Student: The target is an acyl-CoA dehydrogenase from Streptosporangiaceae, with the sequence: MGTTDSLAGYLRARARWRLDRVQSADGGWNARCALALLDAASYAESLPADDPLIAALKEAGCFGPYGVGEFAPDEAVAKLIDFWHSGEPWELLTAIPPVARGGAVPTRG

The starting nanobody, numbered sequentially along its chain, is: QLQLVESGGGLVQAGGSMRLSCAASRNIVGYLLGWHRQAPGKQRELVAKIGAFYIEYADSVKGRFTISRDNTKNTVYLQMNSLKVEDTAVYYCAARDSLTGESYWGQGTQVTVSS

Co-folded model of the target and the binder:
Amino acid sequence: MGTTDSLAGYLRARARWRLDRVQSADGGWNARCALALLDAASYAESLPADDPLIAALKEAGCFGPYGVGEFAPDEAVAKLIDFWHSGEPWELLTAIPPVARGGAVPTRG
Amino acid sequence: QLQLVESGGGLVQAGGSMRLSCAASRNIVGYLLGWHRQAPGKQRELVAKIGAFYIEYADSVKGRFTISRDNTKNTVYLQMNSLKVEDTAVYYCAARDSLTGESYWGQGTQVTVSS
Repeated sequence: MGTTDSLAGYLRARARWRLDRVQSADGGWNARCALALLDAASYAESLPADDPLIAALKEAGCFGPYGVGEFAPDEAVAKLIDFWHSGEPWELLTAIPPVARGGAVPTRG
Repeated sequence: QLQLVESGGGLVQAGGSMRLSCAASRNIVGYLLGWHRQAPGKQRELVAKIGAFYIEYADSVKGRFTISRDNTKNTVYLQMNSLKVEDTAVYYCAARDSLTGESYWGQGTQVTVSS
């Protein structure tokens, strides 16, 4: 069980949730969110386990109290992920630790 | 099930340009696409990759190579400018299904840069 694999798996699951909700009337919103999350999942999966972004996510508690669990965002982080729709994939990952610590949700999503 | 066929390789002088194409057998939306290369006696290395909204390049090719995709033609391209002898390699097209993680590779095309 790799931390980058569980993060990528979570991002893909939320992308699939968006794809299941694509409608002609949504203005392309669900498809755009899904594609942005798939980019983020591919990026996350390519990171080494010791990458500073992964370390920051562990310190923020995103992988359980000992940093070895599956990726499990709190409600604020889950909302950040579900509304991510643009930007570079590293920007999403960078935004998670401050949101997990009770910070403001970034304007990008 | 996804088939990738590279074309455009050949012999070119240093300082020259070349464009590689990779035709996919089906729709490429939702795929992470890329080019890798392998020089004789070396390991295969990433050259460039392109998602829906981001592009990544190896440091050795930044500013000289441009990856692009045309989803309506199911094709990915690599424009190579300012070619150097060290760019000589077999270039492979790669695709990764962004939802399933399944990967597909082309057969490769030889690029030879002469001085």

Tutor: All structures and outcomes here are computed predictions of interface quality, with no experiment behind them.

Student: What does S98R+G101L in the binder's CDR3 do?

Tutor: The modelled interface improves greatly, and this candidate becomes the parent sequence. S98 rests against target L38 and makes a backbone hydrogen bond to target R12. R98 keeps the packing, bonds to the L38 backbone instead, and adds a salt bridge with target D39. L101 lies against R12, where glycine has no steady contact, and binder R96 no longer sits close to that arginine's like charge. Either mutation, or both, could account for the gain.

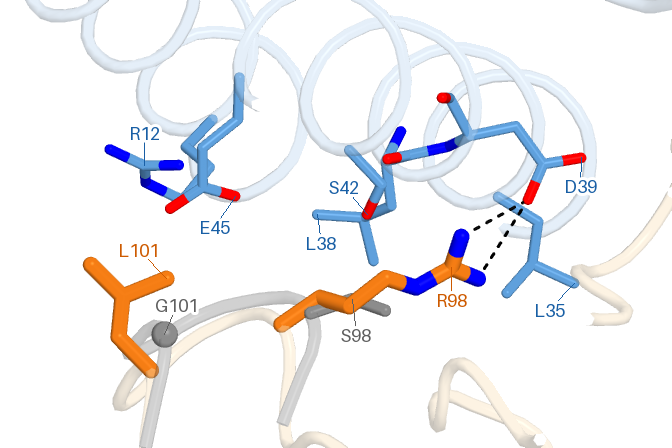
S98R+G101L near target R12, L38 and D39, with old side chains gray, new ones orange and target residues blue. Each close-up shows one of several predicted models, with close polar atoms joined by dashes; a bond that most other predictions lack is treated as absent in the text.

Student: How about K49L+G51N in CDR2?

Tutor: That is a large predicted loss. In the parent, K49 only grazes target S46, as G51 does target D39. The candidate cannot be placed reliably on the target, and such faint contacts do not explain why.

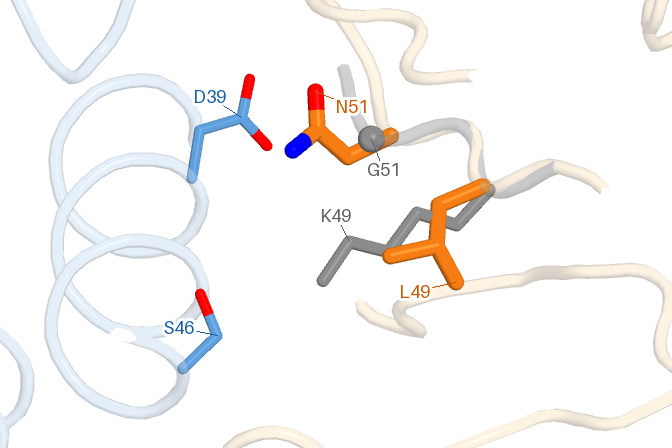
K49L+G51N laid onto the parent's pose, beside target D39 and S46.

Student: What happens with R98H?

Tutor: It is less likely to bind, by the model. Histidine keeps the contacts with target L38 and adds hydrogen bonds to target R12 and S42, but loses the salt bridge to D39. Shorter and mostly uncharged, it seems a poorer partner for that target acid, so R98 stays.

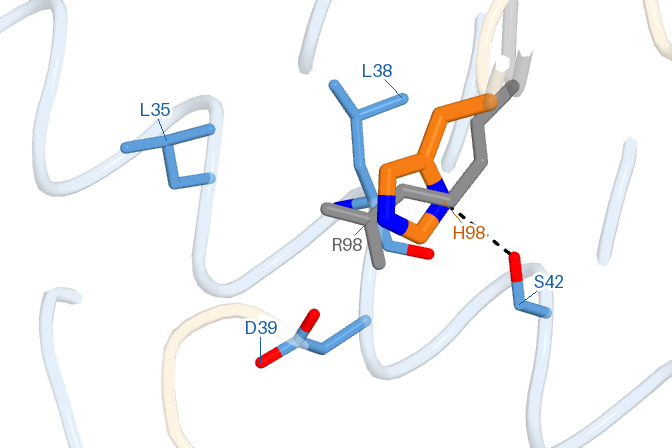
R98H with target L38, D39 and S42.

Student: And K49L+L99I?

Tutor: The modelled interface deteriorates sharply, leaving no trustworthy pose. The parent's L99 nestles against target R16 and L19, while K49 is peripheral. Isoleucine branches nearer the backbone and may fit that surface poorly, but K49L also features in the earlier CDR2 loss, so the blame is unresolved.

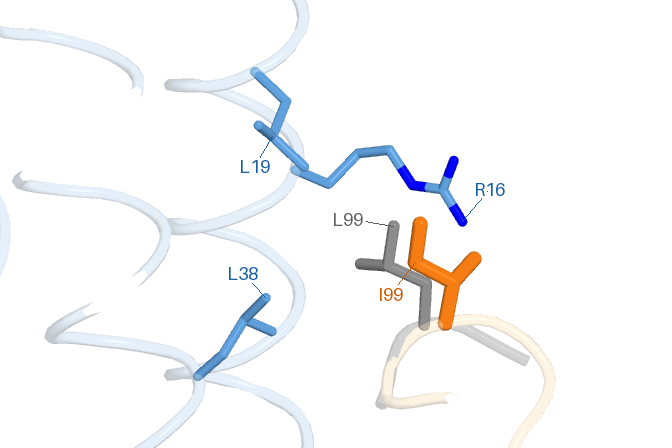
L99I laid onto the parent's pose, near target R16, L19 and L38.

Student: What comes of L32S+L99S?

Tutor: A large predicted loss, again without a dependable pose. Small, polar serine would offer little of L99's hydrophobic contact with target R16 and L19. Binder L32, in CDR1, only brushes target S42, though it might support the nanobody's own loops. The effects cannot be separated.

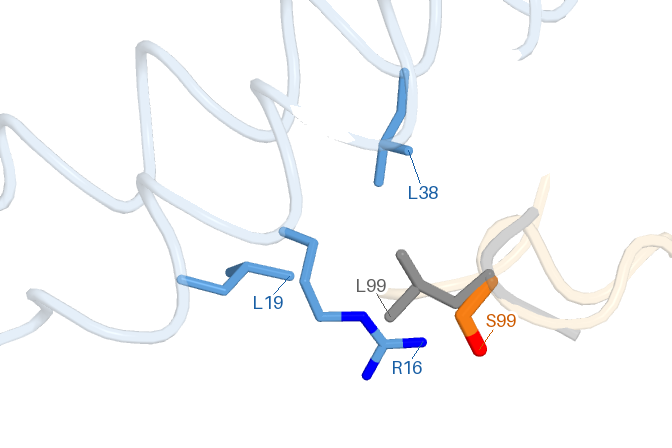
L99S overlaid on the parent's pose, with target R16, L19 and L38.

Student: How does R96K+R98I fare?

Tutor: By the model it is far less likely to bind, and its placement is uncertain. In the parent, R96 forms a salt bridge with target E45, and R98 with target D39. Isoleucine cannot pair with an acid, and lysine keeps the charge with less reach, so either pairing may suffer.

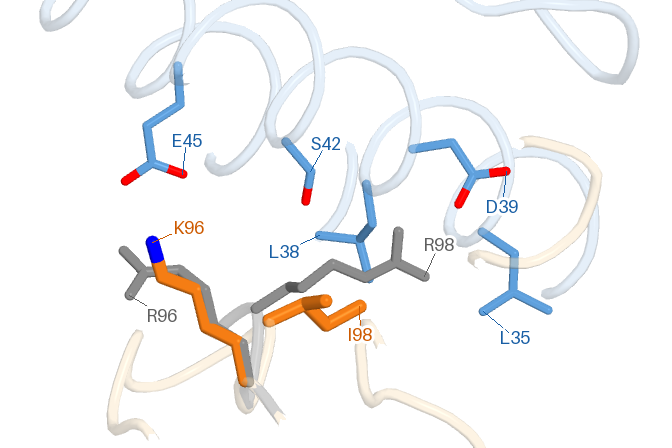
R96K+R98I laid onto the parent's pose, near target L38, D39 and E45.

Student: What about L101W alone?

Tutor: The modelled interface deteriorates badly. L101 lies along target R12, whereas the tryptophan candidate finds no convincing pose. Aromatic rings often stack well on arginine, but this one may be too bulky for the space.

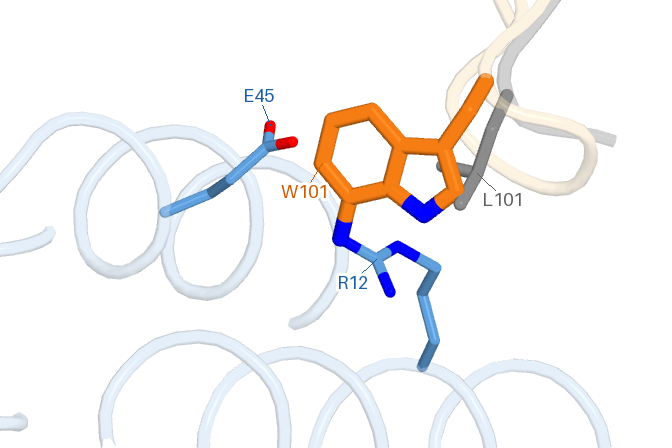
L101W with target R12 and E45.

Student: What does G30L+L99V give?

Tutor: Essentially no predicted change, so the parent sequence stands. G30 in CDR1 hardly reaches target L35 and L38, while L30 settles against target L19. Meanwhile the shorter V99 loses L19, though it stays against target R16 and gains a backbone hydrogen bond to it.

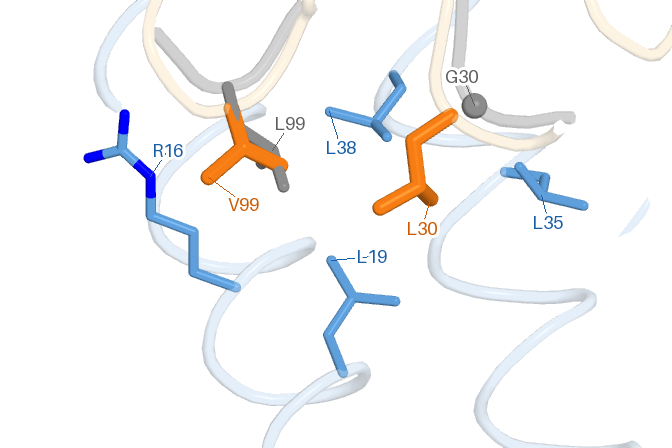
G30L+L99V among target R16, L19, L35 and L38.

Student: And G51D?

Tutor: It brings a large predicted loss, with no reliable placement. G51 sits at the edge of contact with target D39, so aspartate could put like charges together. It is also possible that the loop needs glycine's small size or flexibility.

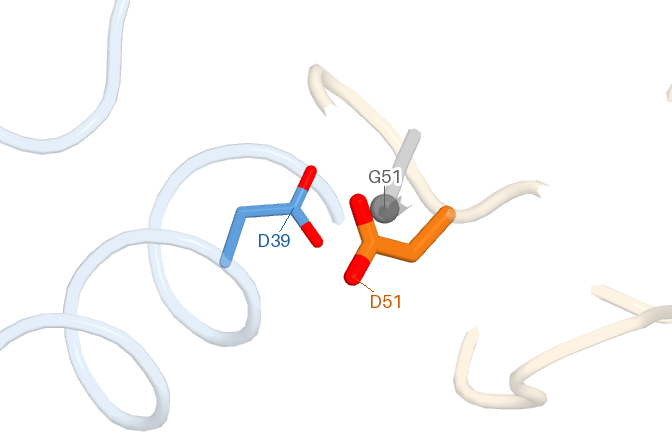
G51D beside target D39.

Student: What is the effect of A52Y+Y54Q?

Tutor: The model makes this candidate much less likely to bind and cannot settle its pose. The parent's A52 touches target L35 and makes a backbone hydrogen bond to target D39, while Y54 spreads over target D39, Y43 and P89. Tyrosine may crowd position 52, and glutamine lacks the broad ring at 54; either could be responsible.

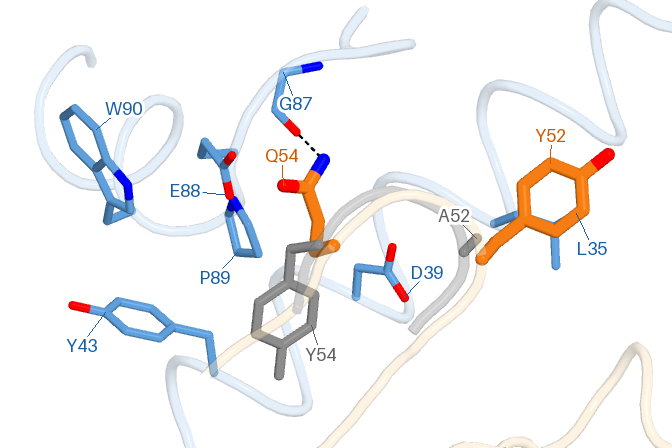
A52Y+Y54Q with target L35, D39, Y43 and P89.

Student: How does G30L do by itself?

Tutor: The modelled interface improves, and this becomes the parent sequence. Where glycine makes only glancing contact, L30 meets target L19, plausibly covering more hydrophobic surface. Binder L99 also gains a backbone hydrogen bond to target R16. Since G30L+L99V comes out level, valine at 99 appears to cancel the benefit.

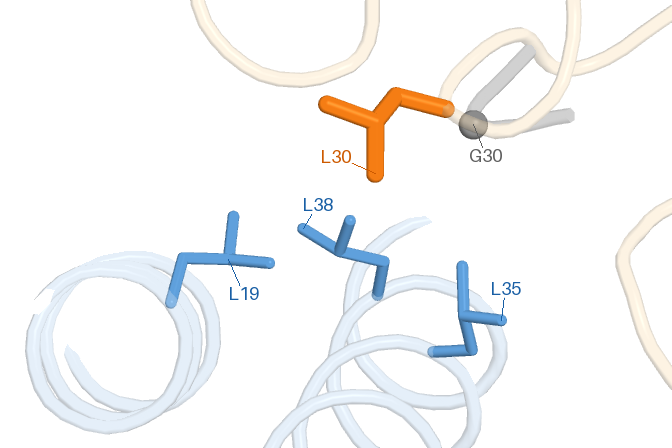
G30L near target L19, L35 and L38.

Student: What about R98E+L101V?

Tutor: The predicted loss is large. E98 still touches target L38 and hydrogen bonds to target R12 and S42, but it replaces the salt bridge to target D39 with a like charge nearby. V101 stays against R12, while binder V29 loses contact with target L35. Repulsion is the likely culprit, although the pair does not isolate it.

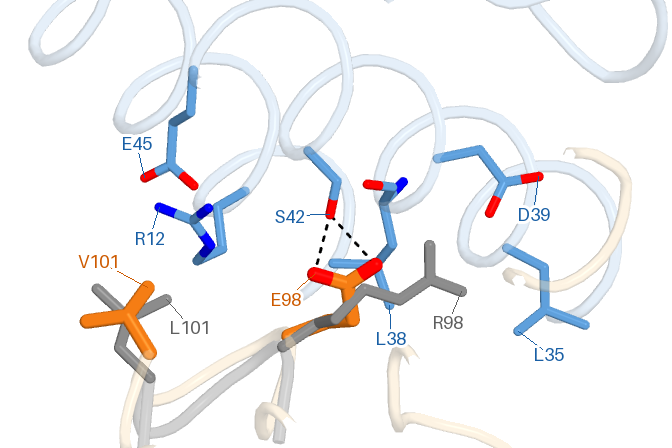
R98E+L101V with target R12, L38, D39 and S42.

Student: What follows from F53Y?

Tutor: The modelled interface is about as good as before, and the parent keeps F53. Both rings lie against target R32, L35 and A36, with the same backbone hydrogen bond to target D39. The extra hydroxyl seems tolerated without adding anything.

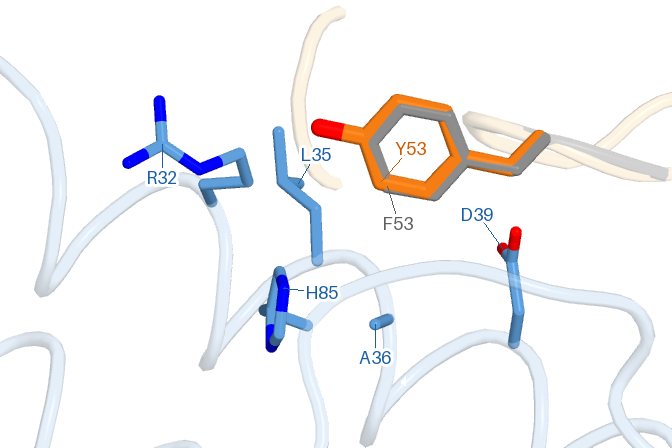
F53Y beside target R32, L35, A36 and D39.

Student: And Y54R?

Tutor: This candidate is less likely to bind, by the model. R54 keeps contact with target Y43 and P89, gains a salt bridge to target E88, and trades packing against target D39 for a backbone hydrogen bond. A charge pair at a target loop apparently does not repay the loss of tyrosine's flat ring.

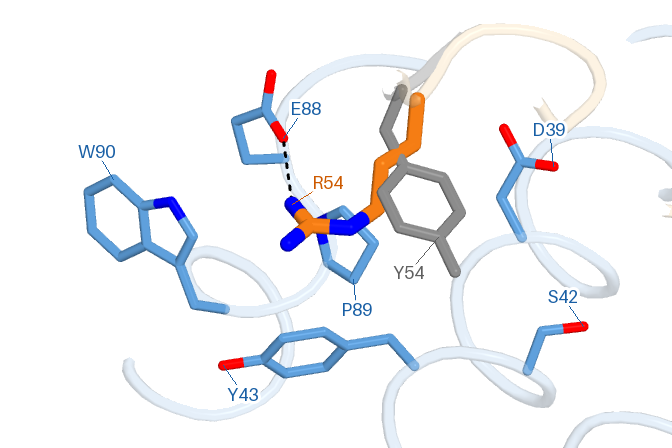
Y54R with target D39, Y43, E88 and P89.

Student: How does R98Q compare?

Tutor: The prediction is roughly unchanged, so R98 is retained. Glutamine preserves the contacts with target L38 and, in place of the salt bridge, hydrogen bonds to target D39, S42 and R12. Binder L99 gains contact with target L38 but loses its backbone bond to target R16. Set beside histidine, which misses D39, this suggests that engaging that acid matters more than carrying a positive charge.

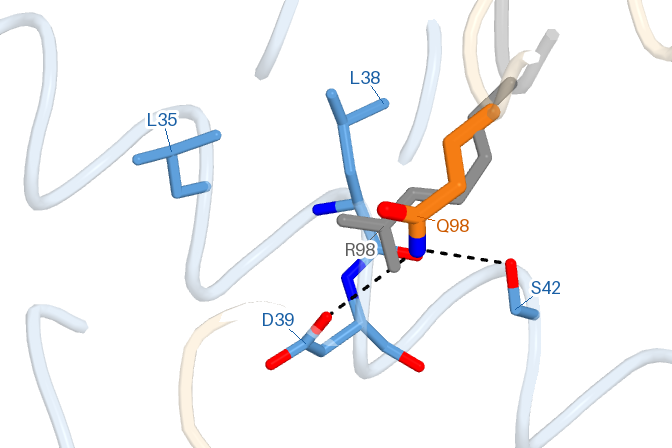
R98Q near target L38, D39 and S42.

Student: What does G51R+L101Y do?

Tutor: The modelled interface deteriorates severely, and no credible pose emerges. Arginine might seem suited to target D39, which G51 skims, but it needs far more room. Tyrosine replaces the leucine against target R12 with a ring, recalling L101W. Crowding at either site is plausible but unproven.

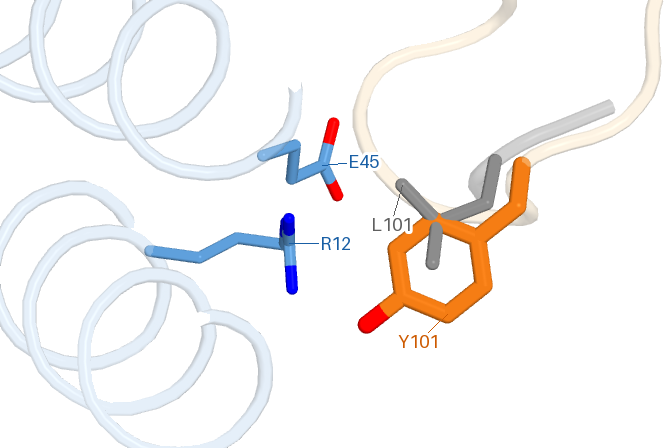
L101Y laid onto the parent's pose, beside target R12 and E45.

Student: Which design comes out best overall?

Tutor: The one carrying G30L+S98R+G101L. By the model it is far more likely to bind than the start, and its interface is predicted with confidence. Its sequence is: QLQLVESGGGLVQAGGSMRLSCAASRNIVLYLLGWHRQAPGKQRELVAKIGAFYIEYADSVKGRFTISRDNTKNTVYLQMNSLKVEDTAVYYCAARDRLTLESYWGQGTQVTVSS

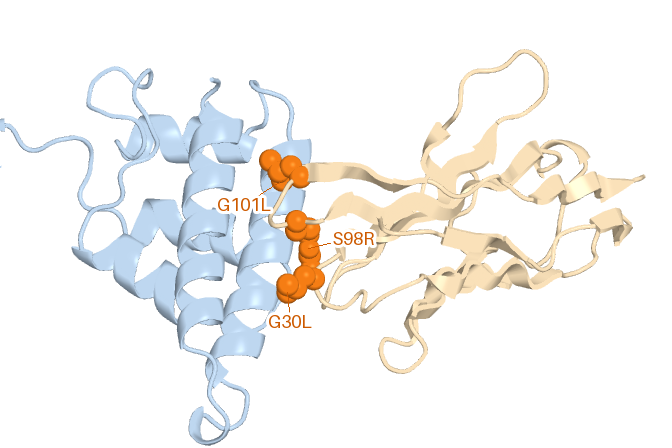
The whole final complex, target pale blue and binder pale orange, with the side chains from G30L+S98R+G101L as orange spheres.

Student: So what does this target want from a binder?

Tutor: The predictions favor hydrophobic packing across a mostly helical surface, with polar partners for its acids. Target D39 is central: it takes backbone hydrogen bonds from binder A52 and F53, and pairs with a long hydrogen bond donor at 98, where arginine and glutamine do about equally well. Binder R96 answers target E45.

Around these, the model favors leucines at binder 30, 99 and 101, covering target L19, R16 and R12, while binder V29 and A52 touch target L35. Phenylalanine or tyrosine suits position 53 against target R32, L35 and A36, and tyrosine suits 54 over target D39, Y43 and P89.

The predictions argue against aspartate at binder 51, arginine at 54, histidine at 98, valine at 99 and tryptophan at 101. An acid at 98 also looks unfavorable, though that evidence comes from a paired mutation. Every candidate that replaces binder K49 or G51 is a large predicted loss, so a residue with little target contact is not necessarily free to change.